An aspartate on a β-strand of the target, a STAS domain-containing protein from Planctomycetota, sits where the CDR1 and CDR3 loops of a 113-residue nanobody meet in the starting model. Around it lies a mixture of charged and hydrophobic side chains. All structures and binding outcomes described here are computed, not measured.

Target sequence: MSLKDWSDNIILAELQDDPLFSDDLNSLHESVERRGGCHVVLDFAAVNYLNSSNIAKLLKLRKMMTSTALGKLRLCGIKTGVWGVFLVTGLDKIFDFCDDVPSGLASVQLS

Starting nanobody: QVQLVESGGGLVQPGRSLRLSCAASGYDIEFSASAWYRQAPGKQRELVASIAFRDRTEYADSVKGRFTISRDNGKNTVYLQMNSLKPEDTAVYYCNVHEDEYWGQGTQVTVSS

Computed backbone of the complex, before any changes:
């Protein structure tokens, strides 16, 4: 199970390539919907590939997090090869990023 | 609630400089893309400059070499340094964070002799 309750209000998702990526994002959607107002840190360190379905699930997560107004979303540790997908699609302008998970976790713990 | 407050606009002569500021509250600008847009009367709003993750910057062709976008994460503030101003730079300048989500109210820049 790649999802961790890092704290009472922070979920850490250690993502991997499909099919685990999709499974984890689906589980994350359910958790965020159930809990409301939680912070989410996505660890992309083990992600080597993104497809259009993965992107759609990320956009759904962003929309859900935006509607709660108090939950921060951080995408961390994206490899150079995957980063190009964000640049070509313009997604780099609408998500929030950190170089690594420790930075991402620190950034959501600050009030 | 997220607030973006622009300042630093005004009336200046051609060839002079202005520095716009966008102070953000309720949102951490360090981790997202920020941008300056402008809109002149009768024209569509256009991107002027953006700064994204790892300080990746983009500029409209009309302002390259004259304008510089920057940010101070400690002050949670985005800046636009505007040098060598021209009458065609006259517009309301808007601060934007998360391309499609948060906008300031705008600050007027007028360049005229």
């Amino acid at each position: 199970m790649s999802l961790k309750d890092w704290s009472d209000n922070i979920i850490l998702a250690e993502l991997q390539d499909d099919p685990l990526f999709s499974d984890d994002l689906n589980s994350l959607h359910e958790s965020v919907e159930r809990r409301g107002g939680c912070h989410v840190v996505l660890d992309f360190a083990a992600v080597n590939y993104l497809n259009s379905s993965n992107i759609a699930k990320l956009l759904k997560l962003r929309k859900m997090m935006t509607s709660t107004a108090l939950g921060k979303l951080r995408l961390c540790g994206i490899k150079t090869g995957v980063w190009g997908v964000f640049l070509v699609t313009g997604l780099d302008k609408i998500f929030d990023f950190c170089d690594d998970v420790p930075s991402g976790l620190a950034s959501v713990q600050l009030s | 609630q997220v607030q973006l407050v622009e300042s630093g606009g005004g009336l200046v002569q051609p060839g002079r400089s202005l520095r716009l500021s966008c102070a953000a509250s309720g949102y951490d600008i360090e981790f997202s893309a920020s941008a300056w847009y402008r809109q002149a009367p009768g024209k569509q709003r256009e991107l002027v400059a953006s700064i994204a993750f790892r300080d990746r910057t983009e500029y409209a062709d009309s302002v390259k070499g004259r304008f510089t976008i920057s940010r101070d994460n400690g002050k949670n503030t985005v800046y636009l340094q505007m040098n060598s101003l021209k009458p065609e730079d006259t517009a309301v300048y808007y601060c934007n964070v998360h391309e499609d989500e948060y906008w300031g109210q705008g600050t007027q820049v007028t360049v005229s002799s």

Residues are numbered sequentially along each chain, not by an antibody scheme. Every mutation is made in the nanobody, on the best design so far, called the template.

## Mutant 1: S32->N

Under S32->N, predicted binding to the target is far worse. In the template, S32 of CDR1 only brushes target F95 and D96, yet with asparagine there the nanobody cannot be placed reliably. A lightly contacting residue may still have little room to grow. The starting design remains the template.

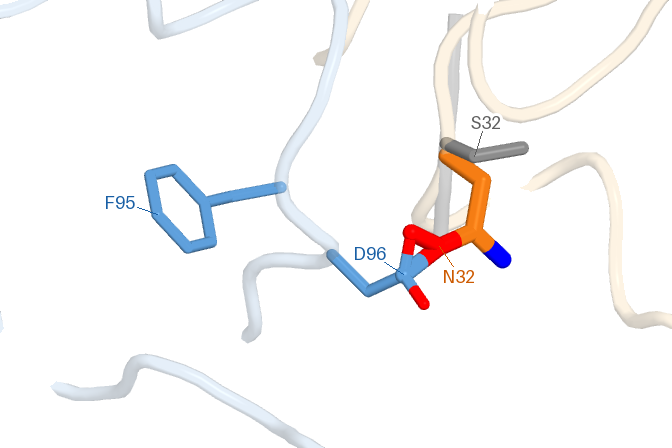
S32->N is shown beside target F95 and D96, with the old side chain in gray, the new one in orange and target residues in blue. Throughout, dashed lines are the polar contacts of just the one model drawn; some don't hold up in repeat predictions, and the text doesn't count them.

## Mutant 2: Y27->R/F31->S/F53->Y/E99->L

The Y27->R/F31->S/F53->Y/E99->L mutant's computed affinity decreases sharply, and no dependable binding mode emerges. In the template, Y27 hydrogen-bonds to target D96, and F31 lies against target R74, D96, C98 and S107. Binder F53 covers target W83, F97, C98 and D99, while binder E99 leans on target K93. Losing the ring at position 31 is a plausible cost, but the four effects cannot be separated. None of the mutations is kept.

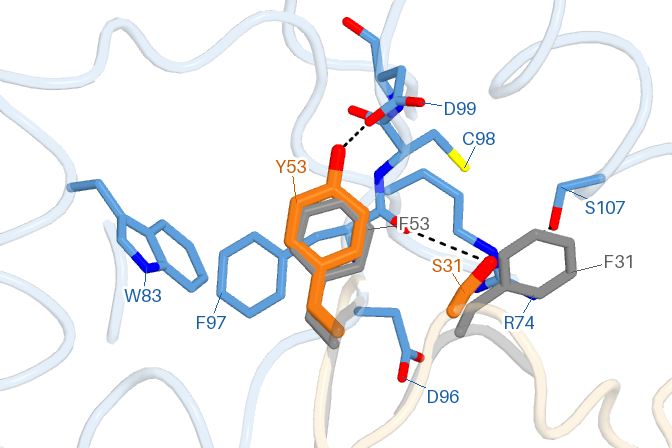
F31->S and F53->Y are shown with target R74, W83, D96, F97, C98, D99 and S107.

## Mutant 3: Y27->K/E30->R/F31->Y/E101->R

Carrying Y27->K/E30->R/F31->Y/E101->R, the binder is predicted to interact with the target far more strongly than the template does. Its K27 forms a salt bridge with target D96 in place of a hydrogen bond. Its Y31 preserves the phenylalanine's packing and the backbone hydrogen bond to target F97, while position 30 makes no lasting contact before or after. Binder S32 gains a hydrogen bond to target D96.

There are apparent costs as well. Binder R101 rests against target T66 but puts a positive charge near target R62, the glutamate's former salt-bridge partner, and binder D28 loses its salt bridges to target K72 and R74. Better pairing with target D96 may outweigh these losses, although no single mutation can be credited. This mutant becomes the template.

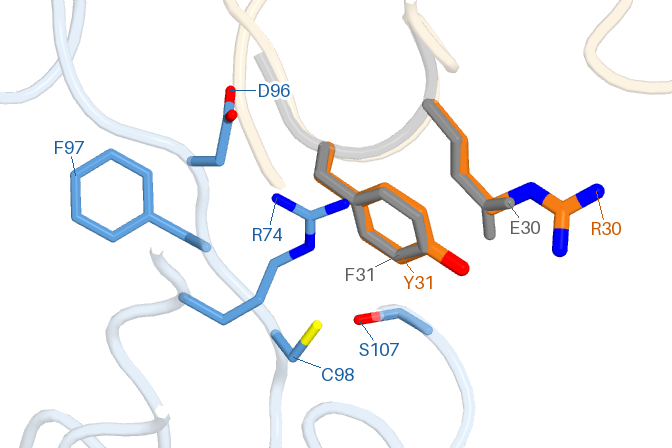
F31->Y and E30->R are shown with target R74, D96, F97, C98 and S107.

## Mutant 4: S32->G

The complex with the S32->G mutant is expected to hold far less tightly than that with the template. Glycine lacks the hydroxyl with which serine can hydrogen-bond to target D96, and it allows the backbone more freedom. Either effect could explain why, in this sequence background, the model finds no convincing arrangement. Serine stays.

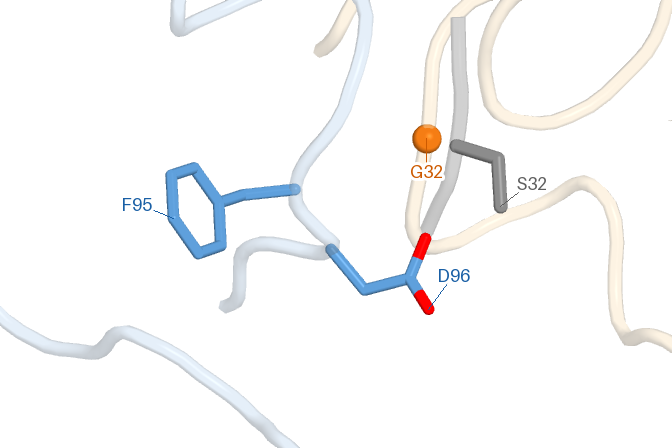
The S32->G mutant is laid onto the template's pose beside target F95 and D96.

## Mutant 5: A33->Y

Predicted affinity after A33->Y stands above that of the template. Both the alanine and the tyrosine at this CDR1 position lie against target K93, so the gain involves no new partner. An aromatic ring can cover more of a lysine's long side chain than a methyl group can, and may also attract its charge. Y33 is carried forward.

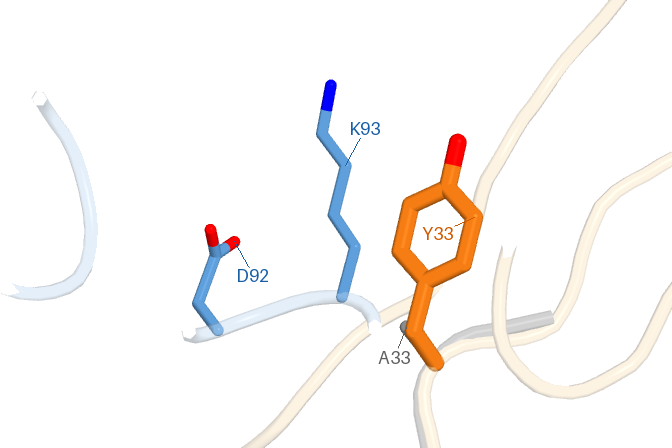
A33->Y is shown with target D92 and K93.

## Mutant 6: S32->L/Y33->H/R54->Y/H98->R

Under S32->L/Y33->H/R54->Y/H98->R, modelled binding is far worse, and the nanobody's position becomes uncertain. All three loops are altered. In the template, S32 and H98 hydrogen-bond to target D96, Y33 meets target K93, and R54 pairs with target D99. Binder H98 also touches target I94. Disturbing so much polar pairing probably contributes, but the blame cannot be divided. The template is unchanged.

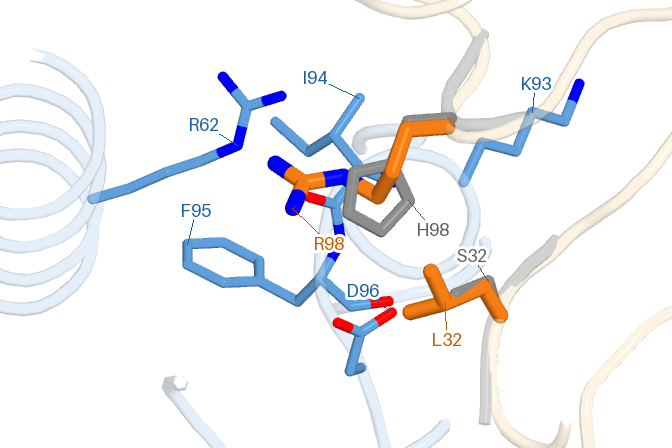
H98->R and S32->L are overlaid on the template's pose with target R62, K93, I94, F95 and D96.

## Mutant 7: Y31->G/Y33->M/H98->R/D100->A

The Y31->G/Y33->M/H98->R/D100->A mutant's predicted affinity falls steeply. The nanobody gives up both CDR1 tyrosines, the histidine that bonds to target D96, and D100, which in the template forms a salt bridge with target R62 and contacts target I94. No trustworthy complex results. H98->R also occurs in the preceding mutant, which makes it suspect without isolating its effect. The set is discarded.

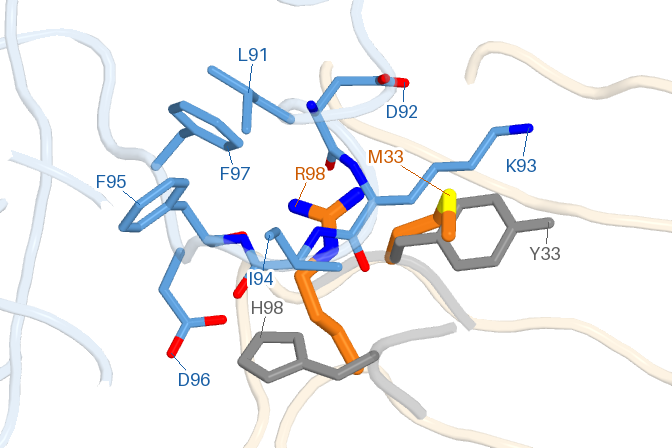
H98->R and Y33->M are overlaid on the template's pose along target residues L91 to F97.

## Mutant 8: R54->Y

Carrying R54->Y, the binder forms a computed interaction weaker than that of the template. The CDR2 arginine makes a salt bridge with target D99, a loop residue, whereas the tyrosine settles against target W83 on a helix. The aromatic contact apparently does not repay the lost charge pair, and R54 is retained.

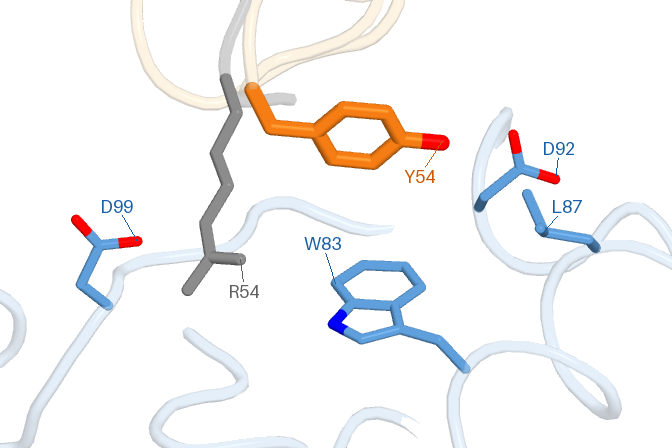
R54->Y is shown with target W83, L87, D92 and D99.

## Mutant 9: R101->G

The R101->G mutant is predicted to bind about as tightly as the template. The CDR3 arginine lies against target T66 and hydrogen-bonds to it, while glycine makes no persistent contact. The contact therefore seems to add little overall, perhaps because the nearby positive charge of target R62 offsets it. With no gain, the template keeps R101.

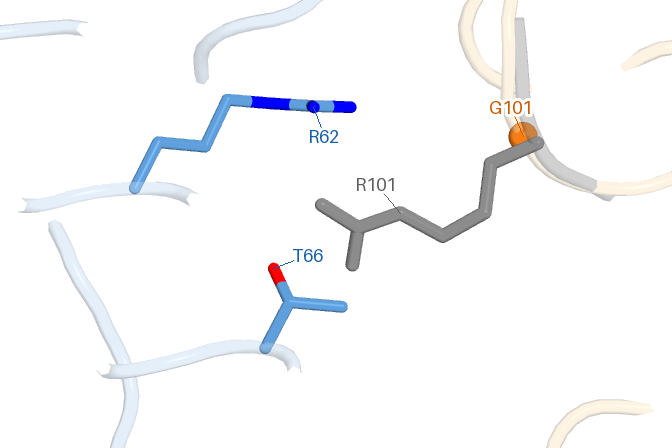
R101->G is shown with target R62 and T66.

## Mutant 10: S32->G

Computed affinity after S32->G, now made on the template containing Y33, stands above that of the template. The hydrogen bond to target D96 disappears, and glycine only grazes that residue and target F95. Elsewhere, binder H98 gains contact with target F95.

The same mutation was strongly unfavorable in mutant 4, and the two backgrounds differ only at position 33. One interpretation is that tyrosine steadies the loop enough for glycine to permit a closer fit. A mutation's effect can thus reverse when its neighbor changes. G32 joins the template.

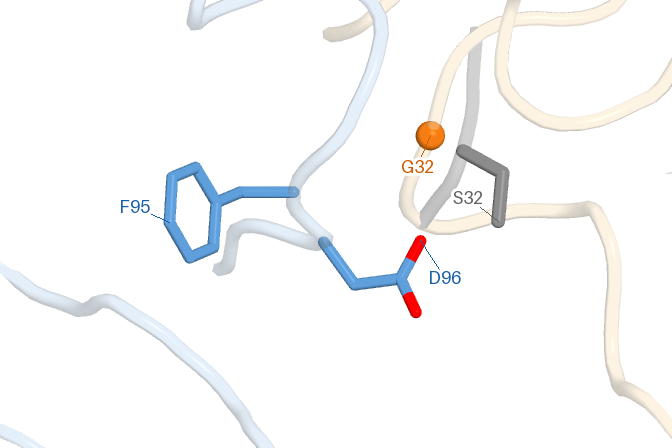
S32->G is shown with target F95 and D96.

## Mutant 11: E99->Y

Under E99->Y, binding is expected to be far worse. In the template, E99 of CDR3 holds target K93 through a salt bridge, side-chain packing and a hydrogen bond between backbones. Tyrosine cannot supply the negative charge, and its bulk may disturb the backbone pairing, though the mutant gives no reliable structure in which to check this. Glutamate stays.

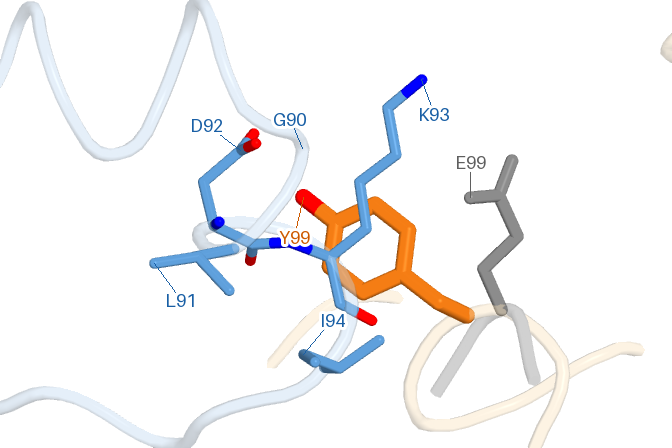
The E99->Y mutant is laid onto the template's pose along target residues G90 to I94.

## Mutant 12: R101->L

The R101->L mutant's modelled affinity is roughly maintained. Leucine loses the hydrogen bond to target T66 but nestles against both that residue and target R62. Since arginine, glycine and leucine fare alike, this position appears tolerant. The template is left as it is.

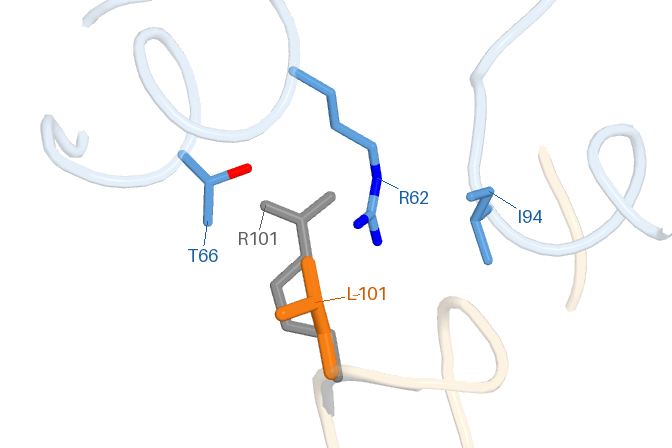
R101->L is shown with target R62, T66 and I94.

## Mutant 13: Y33->E

Carrying Y33->E, the binder makes a predicted interaction far weaker than that of the template. A glutamate beside target K93 might seem a natural match, but it touches the lysine without forming a salt bridge, and binder E99 loses its own bridge to that lysine. The extra acid may upset the charge balance near binder E99 and target D92, besides removing the ring. Y33 is kept.

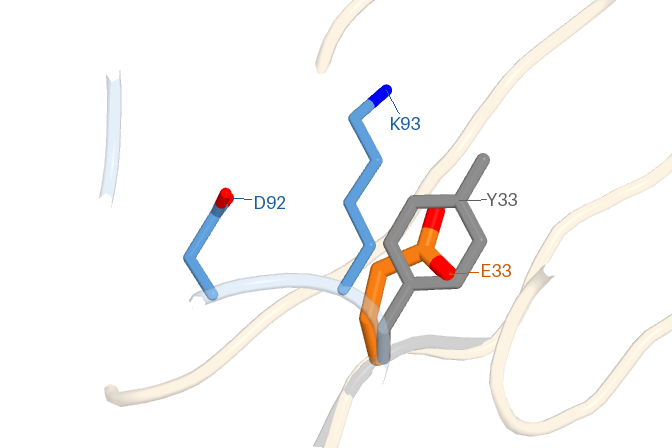
Y33->E is shown with target D92 and K93.

## Mutant 14: Y33->L

The complex with the Y33->L mutant is computed to be far less tight than that with the template. Leucine still reaches target K93, but binder F53 loses contact with target W83, and binder D100 with target I94. These changes in other loops suggest that position 33 influences how the whole nanobody sits, and that hydrophobicity alone is insufficient. The mutation is dropped.

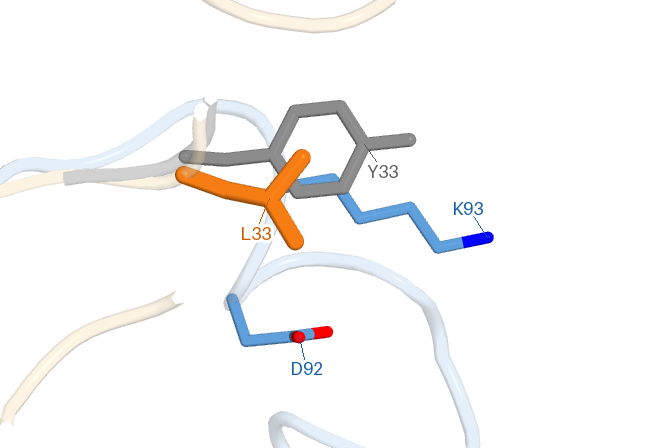
Y33->L is shown with target D92 and K93.

## Mutant 15: G32->N/F53->A/H98->N/D100->M

Expected affinity after G32->N/F53->A/H98->N/D100->M stands far below that of the template, with no well-defined complex. Alanine removes the ring that covers target W83 and its neighbors, and methionine cannot form a salt bridge with target R62. The histidine that engages target I94, F95 and D96 is also replaced. Asparagine at binder position 32 was damaging alone in the starting design, but its share here is unknown. None is carried forward.

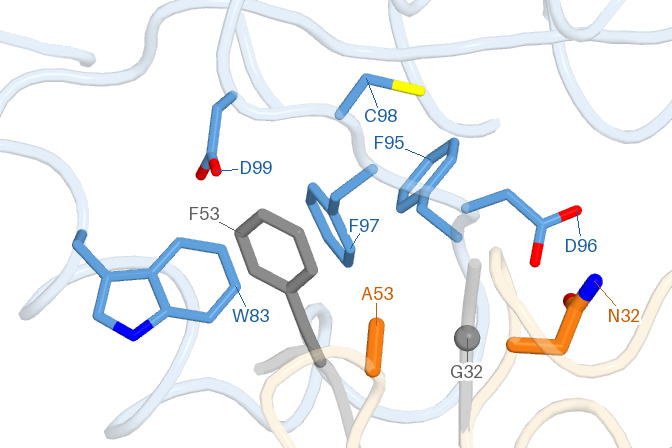
F53->A and G32->N are overlaid on the template's pose with target W83 and F95 to D99.

## Mutant 16: Y33->K

Under Y33->K, predicted binding is far worse, and the model cannot settle on a placement. The ring that lay against target K93 gives way to a flexible chain of the same charge as that lysine. Repulsion is plausible, but since acidic and aliphatic replacements also fare badly, loss of the tyrosine is the simpler common explanation. Y33 remains.

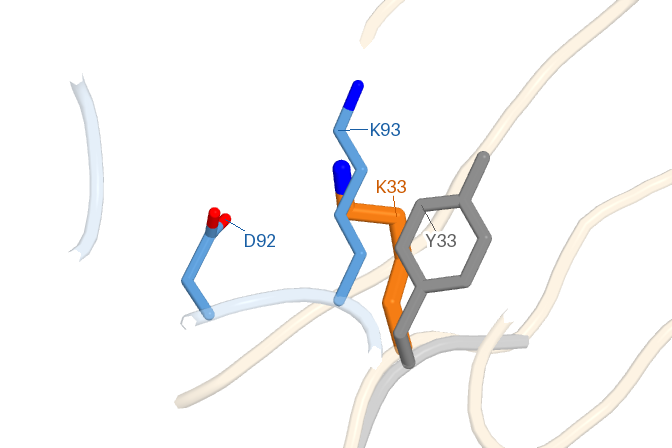
The Y33->K mutant is laid onto the template's pose beside target D92 and K93.

## Mutant 17: Y102->N

The Y102->N mutant's computed affinity decreases greatly. The tyrosine only skims target T66, and asparagine makes no stable contact, so the direct loss is small. Earlier in CDR3, however, H98 loses its hydrogen bond to the backbone of target I94 and its contact with target F95, while binder D100 parts from target I94. Binder Y102 probably supports the shape of the loop, and it is retained.

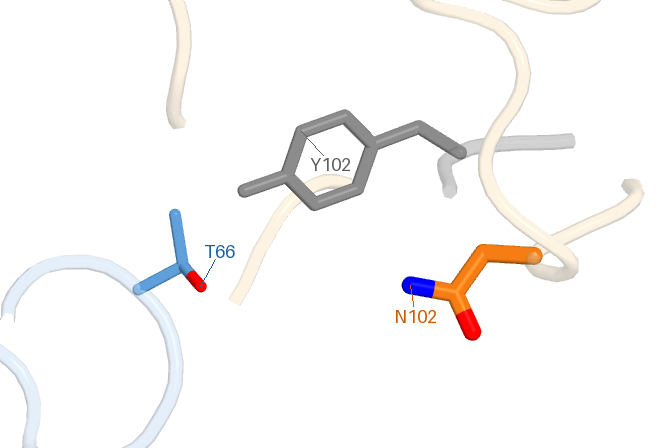
Y102->N is shown with target T66.

## Mutant 18: Y31->Q/Y33->Q/R56->I/H98->F

Carrying Y31->Q/Y33->Q/R56->I/H98->F, the binder is predicted to interact far more weakly than the template does, and its orientation is unresolved. Glutamines replace both CDR1 rings, isoleucine removes the salt bridge from binder R56 to target D92, and phenylalanine cannot reproduce the histidine's side-chain hydrogen bonds. Any of these could contribute. The template stands.

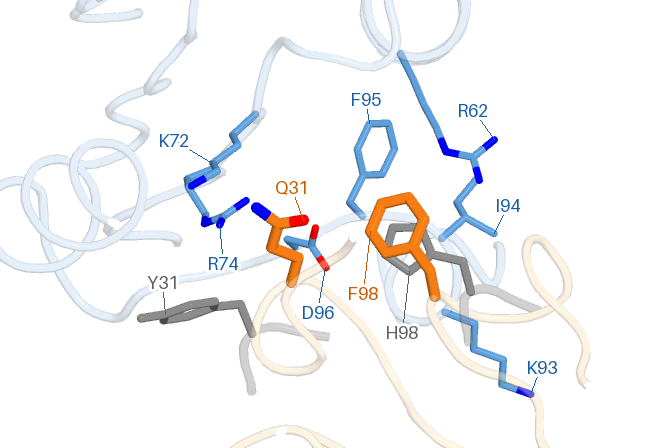
Y31->Q and H98->F are overlaid on the template's pose with target R62, K72, R74 and K93 to D96.

## The resulting design

The best design is mutant 10, which differs from the start by Y27->K/E30->R/F31->Y/S32->G/A33->Y/E101->R. Its predicted binding is far better than that of the starting nanobody, and its interface is modelled with confidence.

Final sequence: QVQLVESGGGLVQPGRSLRLSCAASGKDIRYGYSAWYRQAPGKQRELVASIAFRDRTEYADSVKGRFTISRDNGKNTVYLQMNSLKPEDTAVYYCNVHEDRYWGQGTQVTVSS

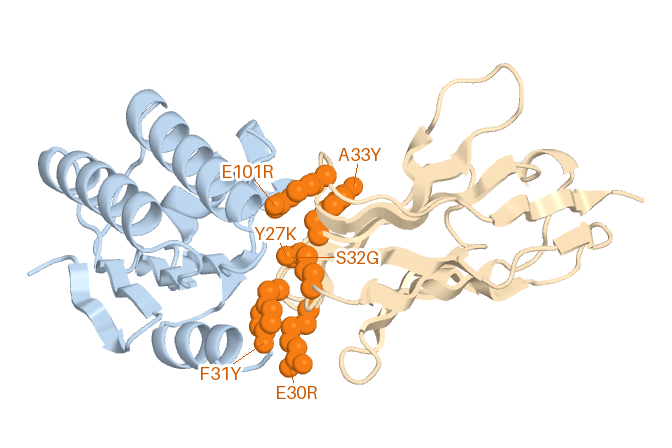
The whole final complex is shown with the target in pale blue, the binder in pale orange and the side chains that differ from the start as orange spheres.

The predictions favor a binder that covers the strand around target D96 with rings and complementary polar groups. An aromatic residue at binder position 31 lies along this strand and pairs its backbone with target F97, while binder F53 reaches target W83. Binder K27 and H98 engage target D96 itself. These four positions were changed only in groups, so their individual importance is inferred largely from their contacts.

Single mutations give firmer support to tyrosine at binder position 33 and glutamate at 99, both against target K93, to arginine at 54 opposite target D99, and to tyrosine at 102 as a likely support for CDR3. Further modelled salt bridges join binder R56 to target D92 and binder D100 to target R62. Binder position 32 is best kept small, with glycine favored when tyrosine follows it but not when alanine does, whereas position 101 accepts quite different side chains.

The predictions argue against enlarging binder residue 32, putting a charged or aliphatic side chain in place of Y33, and trading the salt bridges of R54 or E99 for a tyrosine ring. They also argue against treating a residue such as binder Y102 as dispensable merely because it makes little contact with the target.